Substitutions in a nanobody directed at a DUF2283 domain-containing protein

The target, from Nitrososphaerota incertae sedis: MEEAVRKLRIMGAYAHYDDEADTLYIHIGDREAREAVEIEEGVIIDLDKEGEIAGITITGIKQRIKT

The starting nanobody: QVKLQESGGGLVQPGGSLRLSCASSVPLLSFALMGWYRQAPGKQRELVAGILRVSSANYADSVKGRFTISRDDAKNTVFLQMNSLTTEDTAVYYCNAKAWNGPRFENYWGQGTQVTVSS

The predicted pose of the binder on its target:
Amino acid sequence: MEEAVRKLRIMGAYAHYDDEADTLYIHIGDREAREAVEIEEGVIIDLDKEGEIAGITITGIKQRIKT
Amino acid sequence: QVKLQESGGGLVQPGGSLRLSCASSVPLLSFALMGWYRQAPGKQRELVAGILRVSSANYADSVKGRFTISRDDAKNTVFLQMNSLTTEDTAVYYCNAKAWNGPRFENYWGQGTQVTVSS
Repeated sequence: MEEAVRKLRIMGAYAHYDDEADTLYIHIGDREAREAVEIEEGVIIDLDKEGEIAGITITGIKQRIKT
Repeated sequence: QVKLQESGGGLVQPGGSLRLSCASSVPLLSFALMGWYRQAPGKQRELVAGILRVSSANYADSVKGRFTISRDDAKNTVFLQMNSLTTEDTAVYYCNAKAWNGPRFENYWGQGTQVTVSS
């Protein structure tokens, strides 16, 4: 876990899990979301003005892990 | 500086309706998630409704079918339409927004607006 977080920071990506909303958010670099697209139920891709991925949002994490 | 301001709370009879508004000082696309939370006296704060950048919404089981969250990006405002209110809905309602600030995932809160459902 600790090493994976360090690798994400080196790549300029950050991850946060919001337990209250059961949502995982991944943010890439200092890119600003200009557009968002839901590619499947509960999986959202944020795009910057150049069309590069700025973030990923995944809802319903507990259901996906089948706990 | 991000500022959130709630409005629309008040006193209403059971079965009535209210619409809450949350105005943001910054564009709503800045936030990964916005939502409404509520806290009744002596209870823990609970999520009522959330809305994503793509306008997908989620609700607590206790409000499904009665409450609707929506957003108006042109007005930088998120709404909570509350119908069929009961005394169990009495609480302070808080607007919340979540966004990255560099490496930190930040929560921004409004000051809250009181909703009282009473005969």

Residues are numbered sequentially along each chain, not by an antibody scheme. The site lay mostly on the target's strands. At the start, the binder's CDR3 covered target Y14, H16, Y25 and H27, while CDR2 lay against A36, V37 and I44. Binder R45, R53 and K98 formed salt bridges with target E20, D46 and D18, respectively. All structures and binding outcomes here were computed, and none was measured. Each round was compared with the reference, the best design up to that point.

1. P103G was predicted to be tolerated. The CDR3 proline had rested against target Y14, whereas glycine only grazed it, suggesting that this contact contributed little. The starting design remained the reference.

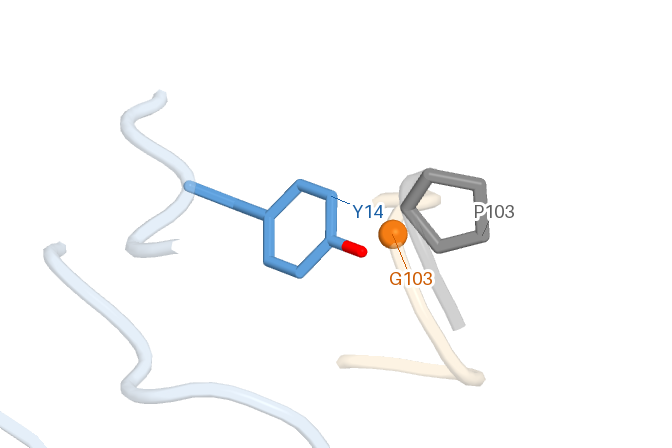
P103G beside target Y14, with the old side chain gray, the new one orange and target residues blue. Dashes in these pictures mark polar contacts in a single prediction; the text follows the consensus of the predictions, so the two can differ.

2. L29D/R53G/P103G/F105V was predicted to impair binding and was discarded. The model could not place this variant reliably. The substitutions removed both the arginine that had paired with target D46 and the ring that had covered target H16 and Y25, though neither loss could be blamed individually.

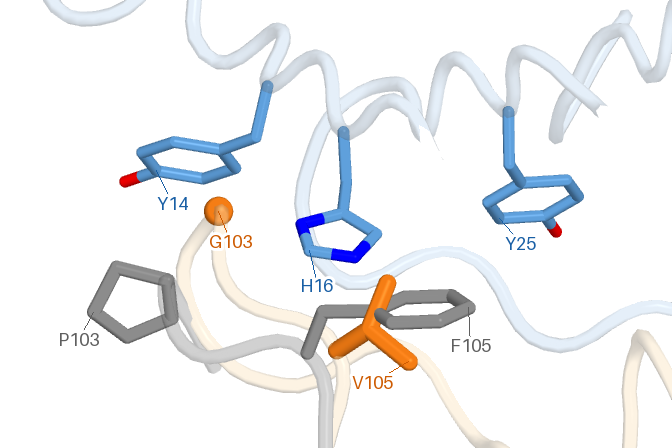
F105V and P103G, overlaid on the reference pose, with target Y14, H16 and Y25.

3. P103H left predicted binding about the same and was not kept. Histidine made no lasting contact with target Y14. Nearby, binder W100 exchanged its packing against target A15, H16 and Y25 for a hydrogen bond to H27, which binder F105 now also touched.

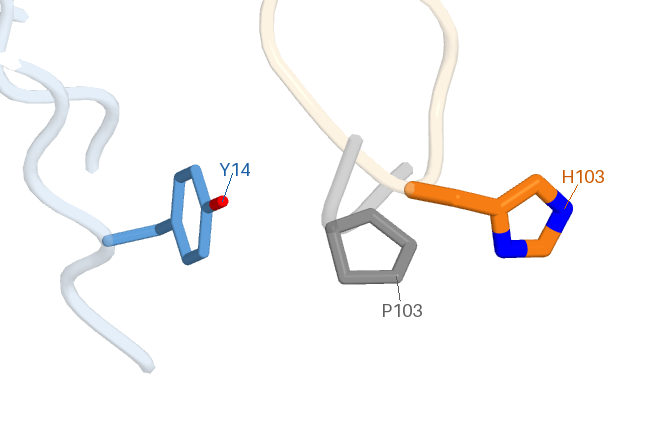
P103H near target Y14.

4. For L33M/V54N/S56G/F105Y, the predicted effect was neutral, and the reference stood. In CDR2, asparagine lost valine's contacts with target V37 and I44, and glycine lost the hydrogen bond to target E38. Meanwhile, the CDR1 methionine reached target Y25, and the CDR3 tyrosine added a hydrogen bond to target D18. Gains and losses may have cancelled.

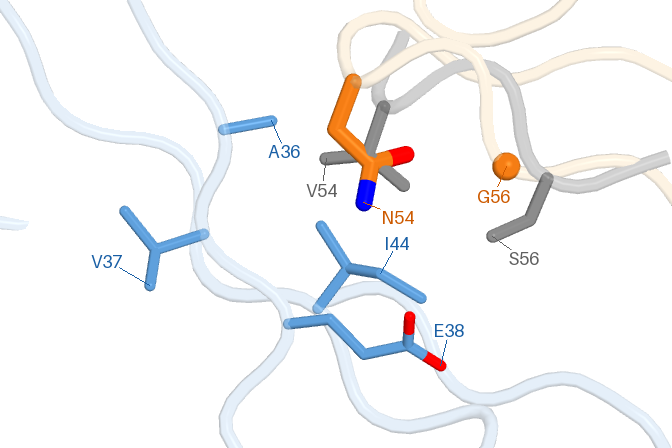
V54N and S56G with target A36, V37, E38 and I44.

5. S56E was predicted to be tolerated but was not adopted. It replaced a hydrogen bond to target E38 with a nearby like charge. The lack of a penalty suggested that this CDR2 position mattered little.

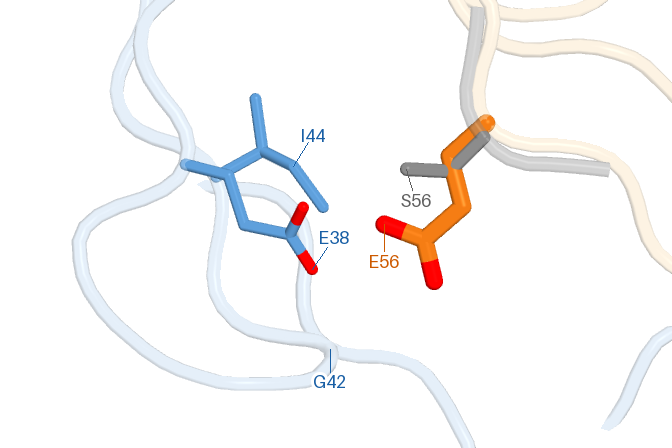
S56E with target E38, G42 and I44.

6. A32L/N58I was predicted to bind far more tightly and became the reference. In CDR1, leucine presented a larger nonpolar surface to target Y25 than alanine had. In CDR2, isoleucine packed against target T59 where asparagine had found no steady partner, and binder L52 also reached T59. Better hydrophobic packing probably explained the gain, but neither substitution was tested alone.

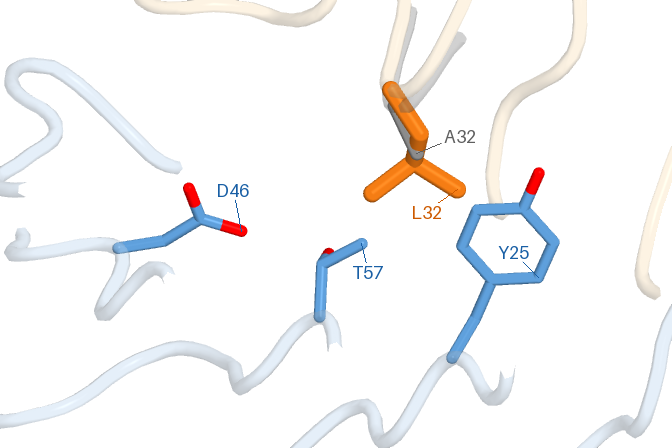
A32L with target Y25, D46 and T57.

7. R53F was predicted to be severely damaging and was rejected. No dependable bound arrangement emerged. The CDR2 arginine had lain against target A33 and A36 and formed a salt bridge with D46. Phenylalanine offered bulk but could not pair with a carboxylate, which pointed to the importance of the charge.

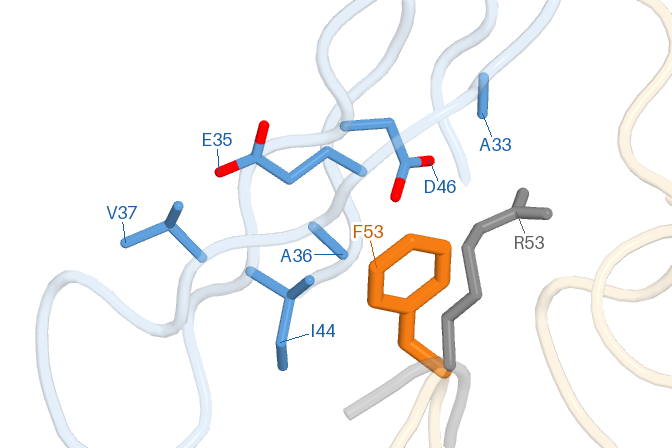
R53F, overlaid on the reference pose, with target A33, E35, A36, V37, I44 and D46.

8. L29W was predicted to improve binding and was carried forward. The CDR1 leucine had only brushed target R34, whereas tryptophan lay along target A33 through A36 and hydrogen-bonded to the A33 backbone. Its broad ring and NH donor apparently outweighed the loss of packing between binder L52 and target T59, and between binder R53 and target A36.

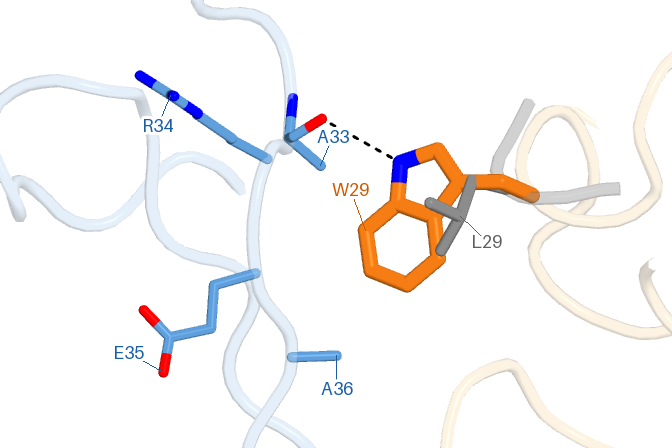
L29W with target A33, R34, E35 and A36.

9. S55G/N107Q made no appreciable difference to predicted binding, so the reference was unchanged. Neither CDR2 position 55 nor CDR3 position 107 engaged the target steadily, before or after.

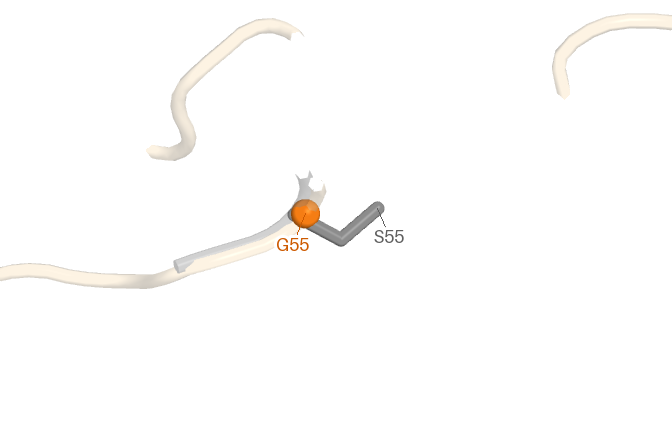
S55G, with no target residue close enough to be drawn.

10. L32I/V54I/K98H/F105W was predicted to bind more weakly and was dropped. Histidine reduced the salt bridge with target D18 to a hydrogen bond. The new tryptophan spread over more of the target's strands, but binder W100 lost target A15, H16 and Y25 while gaining a hydrogen bond to H27. Binder I32 added target T57, and binder I54 lost target V37. The lost charge pair was a plausible cause, though it was not isolated.

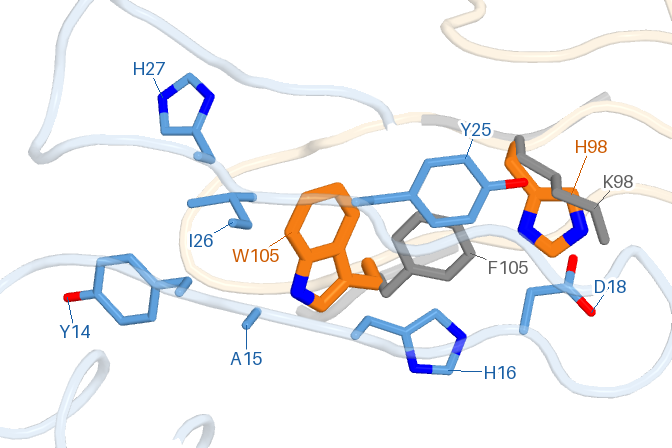
F105W and K98H with target Y14, A15, H16, D18, Y25, I26 and H27.

11. The predicted effect of R53K/F105L was negative, and the pair was set aside. Lysine kept the salt bridge to target D46, and leucine still touched target H16 and Y25, but binder W29 lost its backbone hydrogen bond and its contact with target A36. Either arginine's shape or phenylalanine's ring, or both, seemed to supply something these conservative replacements lacked.

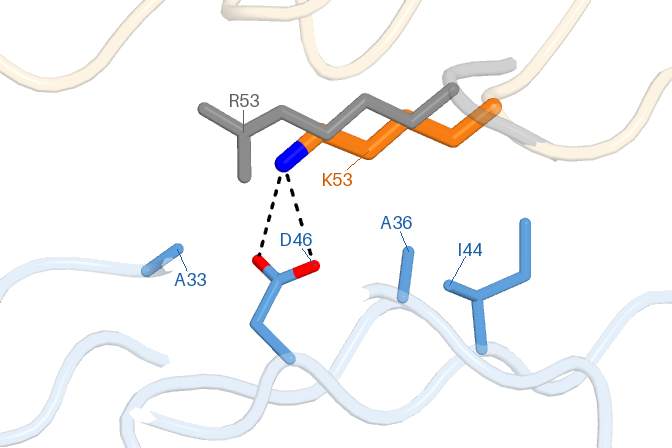
R53K with target A33, A36, I44 and D46.

12. By the model, W29L/W100F/N101T/P103D was less likely to bind, and the reference stayed. Leucine at 29 retained only target R34, undoing the gain of round 8. In CDR3, phenylalanine at 100 lost target A15 and I26, threonine made no steady contact, and aspartate still touched target Y14. The reversion probably accounted for at least part of the decline.

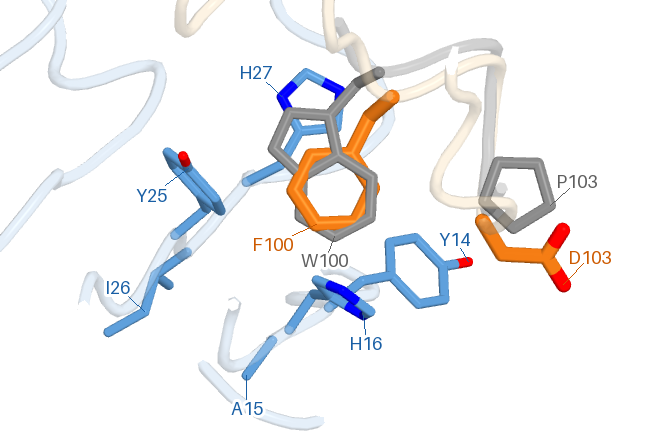
W100F and P103D with target Y14, A15, H16, Y25, I26 and H27.

13. W29F/L32P/P103D/F105L was predicted to impair binding and was not retained. Phenylalanine covered target A33 through A36 but had no donor for the backbone hydrogen bond. The other new residues kept their predecessors' partners, although proline may have strained CDR1 and leucine offered less surface than the ring at 105. Their shares could not be separated.

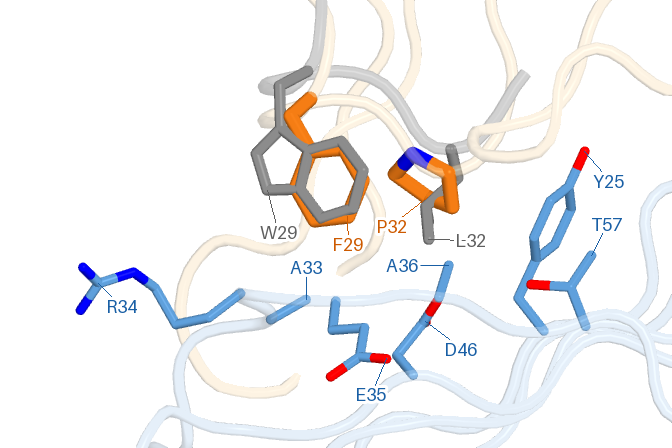
W29F and L32P with target Y25, A33, R34, E35, A36, D46 and T57.

14. L52S/S55G was predicted to be tolerated, without displacing the reference. Serine still touched target I44, so a large side chain seemed unnecessary at this CDR2 position, and glycine remained unengaged. Binder W100 again traded packing for a hydrogen bond to target H27, while binder F105 reached target Y14.

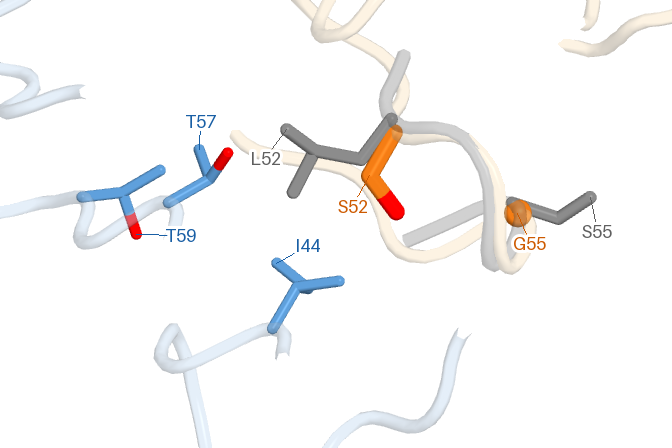
L52S and S55G with target I44, T57 and T59.

15. L52S/A57T/N101E/N107Q was predicted to be advantageous and became the reference. Only the serine contacted the target steadily, still at I44. Elsewhere, binder W100 hydrogen-bonded to target H27, binder F105 gained target Y14 and A15, and CDR2 loosened its hold on target E38. Similar CDR3 shifts had brought no benefit in round 14, so the contacts did not explain the improvement.

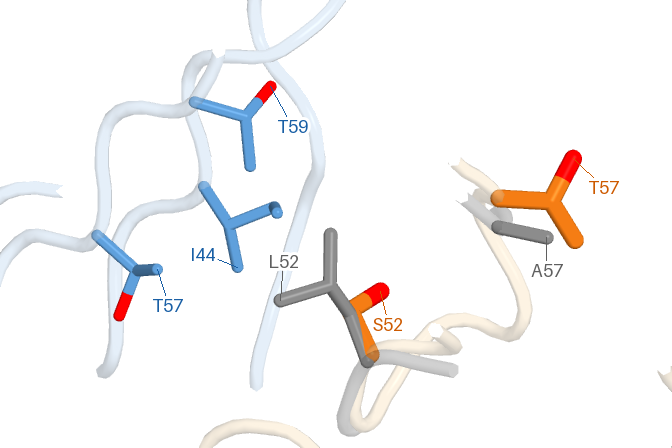
L52S and A57T with target I44, T57 and T59.

16. R53Q/S56R/I58F/K98R was predicted to bind far more weakly and was rejected. The variant had no reliably modelled complex. Glutamine removed the charge facing target D46, a likely contributor given round 7. Larger residues also replaced the isoleucine on target T59 and the lysine at target D18, and their effects remained unknown.

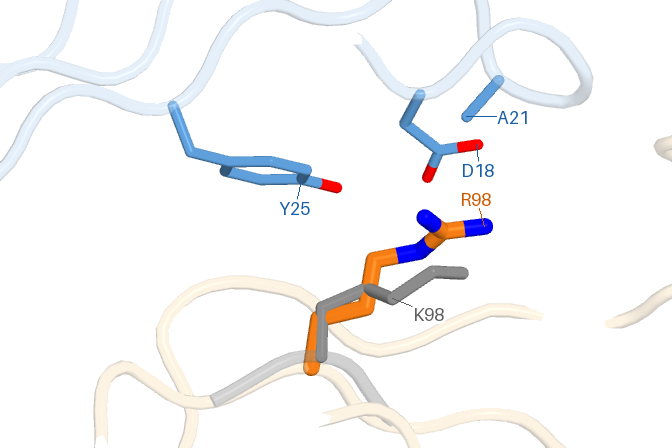
K98R, overlaid on the reference pose, with target D18, A21 and Y25.

17. For S52N/I58Y/W100F/F105L, the predicted effect was strongly negative, and the reference held. Again the binder's placement was uncertain. Phenylalanine could not supply tryptophan's hydrogen bond to target H27, and leucine replaced a ring that had spanned target Y14 to H16 and Y25 to H27. The bulkier CDR2 residues facing target I44 and T59 may also have contributed.

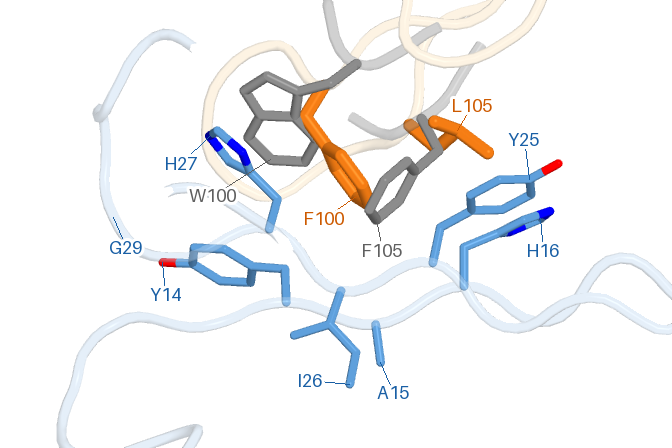
F105L and W100F with target Y14, A15, H16, Y25, I26, H27 and G29.

18. R53H was predicted to be severely damaging and was discarded. Histidine touched target I44 and hydrogen-bonded to D46, but the salt bridge was gone. Binder W29 also lost its backbone hydrogen bond, and binder L33 and V54 lost target Y25 and V37, respectively. A shorter, mostly neutral side chain apparently could not do arginine's job.

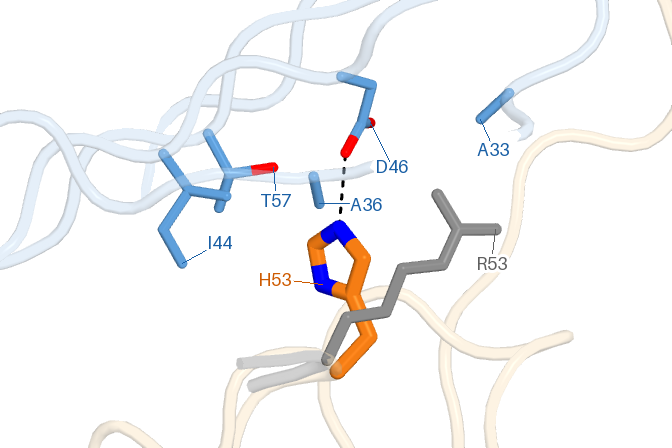
R53H with target A33, A36, I44, D46 and T57.

The best design came from round 15 and carried L29W/A32L/L52S/A57T/N58I/N101E/N107Q. It had a confidently modelled interface and was predicted to bind far more tightly than the starting nanobody.

Its sequence: QVKLQESGGGLVQPGGSLRLSCASSVPLWSFLLMGWYRQAPGKQRELVAGISRVSSTIYADSVKGRFTISRDDAKNTVFLQMNSLTTEDTAVYYCNAKAWEGPRFEQYWGQGTQVTVSS

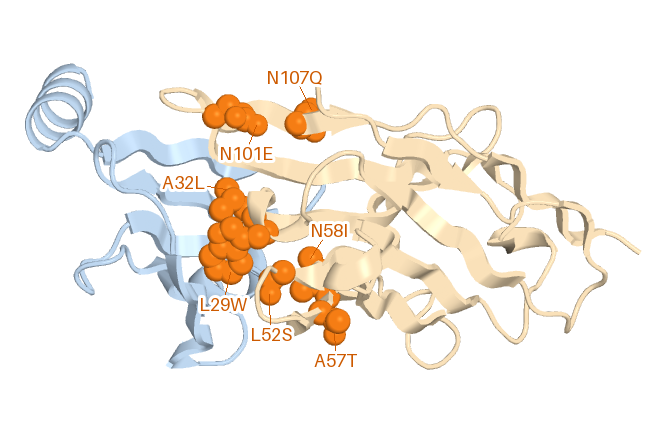
The final complex, with the target pale blue, the binder pale orange and side chains that differ from the start shown as orange spheres.

Against this target, the predictions favored arginine at binder position 53, paired with target D46, and tryptophan at 29, lying along target A33 to A36 and donating a backbone hydrogen bond. Both preferences rested on single substitutions. The largest predicted gain came jointly from leucine at 32 and isoleucine at 58, nonpolar side chains against target Y25 and T59.

The predictions also favored keeping binder W100 and an aromatic residue at 105 over the target's Y14, H16, Y25 and H27 surface, with binder K98 paired to target D18, although that evidence came from combined substitutions. The salt bridge between binder R45 and target E20 persisted but was never tested. Binder positions 52, 55, 56, 103 and 107 accepted some variation.

By the model, the clearest thing to avoid was removing the positive charge at binder position 53. Smaller side chains at 29, 100 or 105, and replacements for K98, also appeared only in variants predicted to bind more weakly.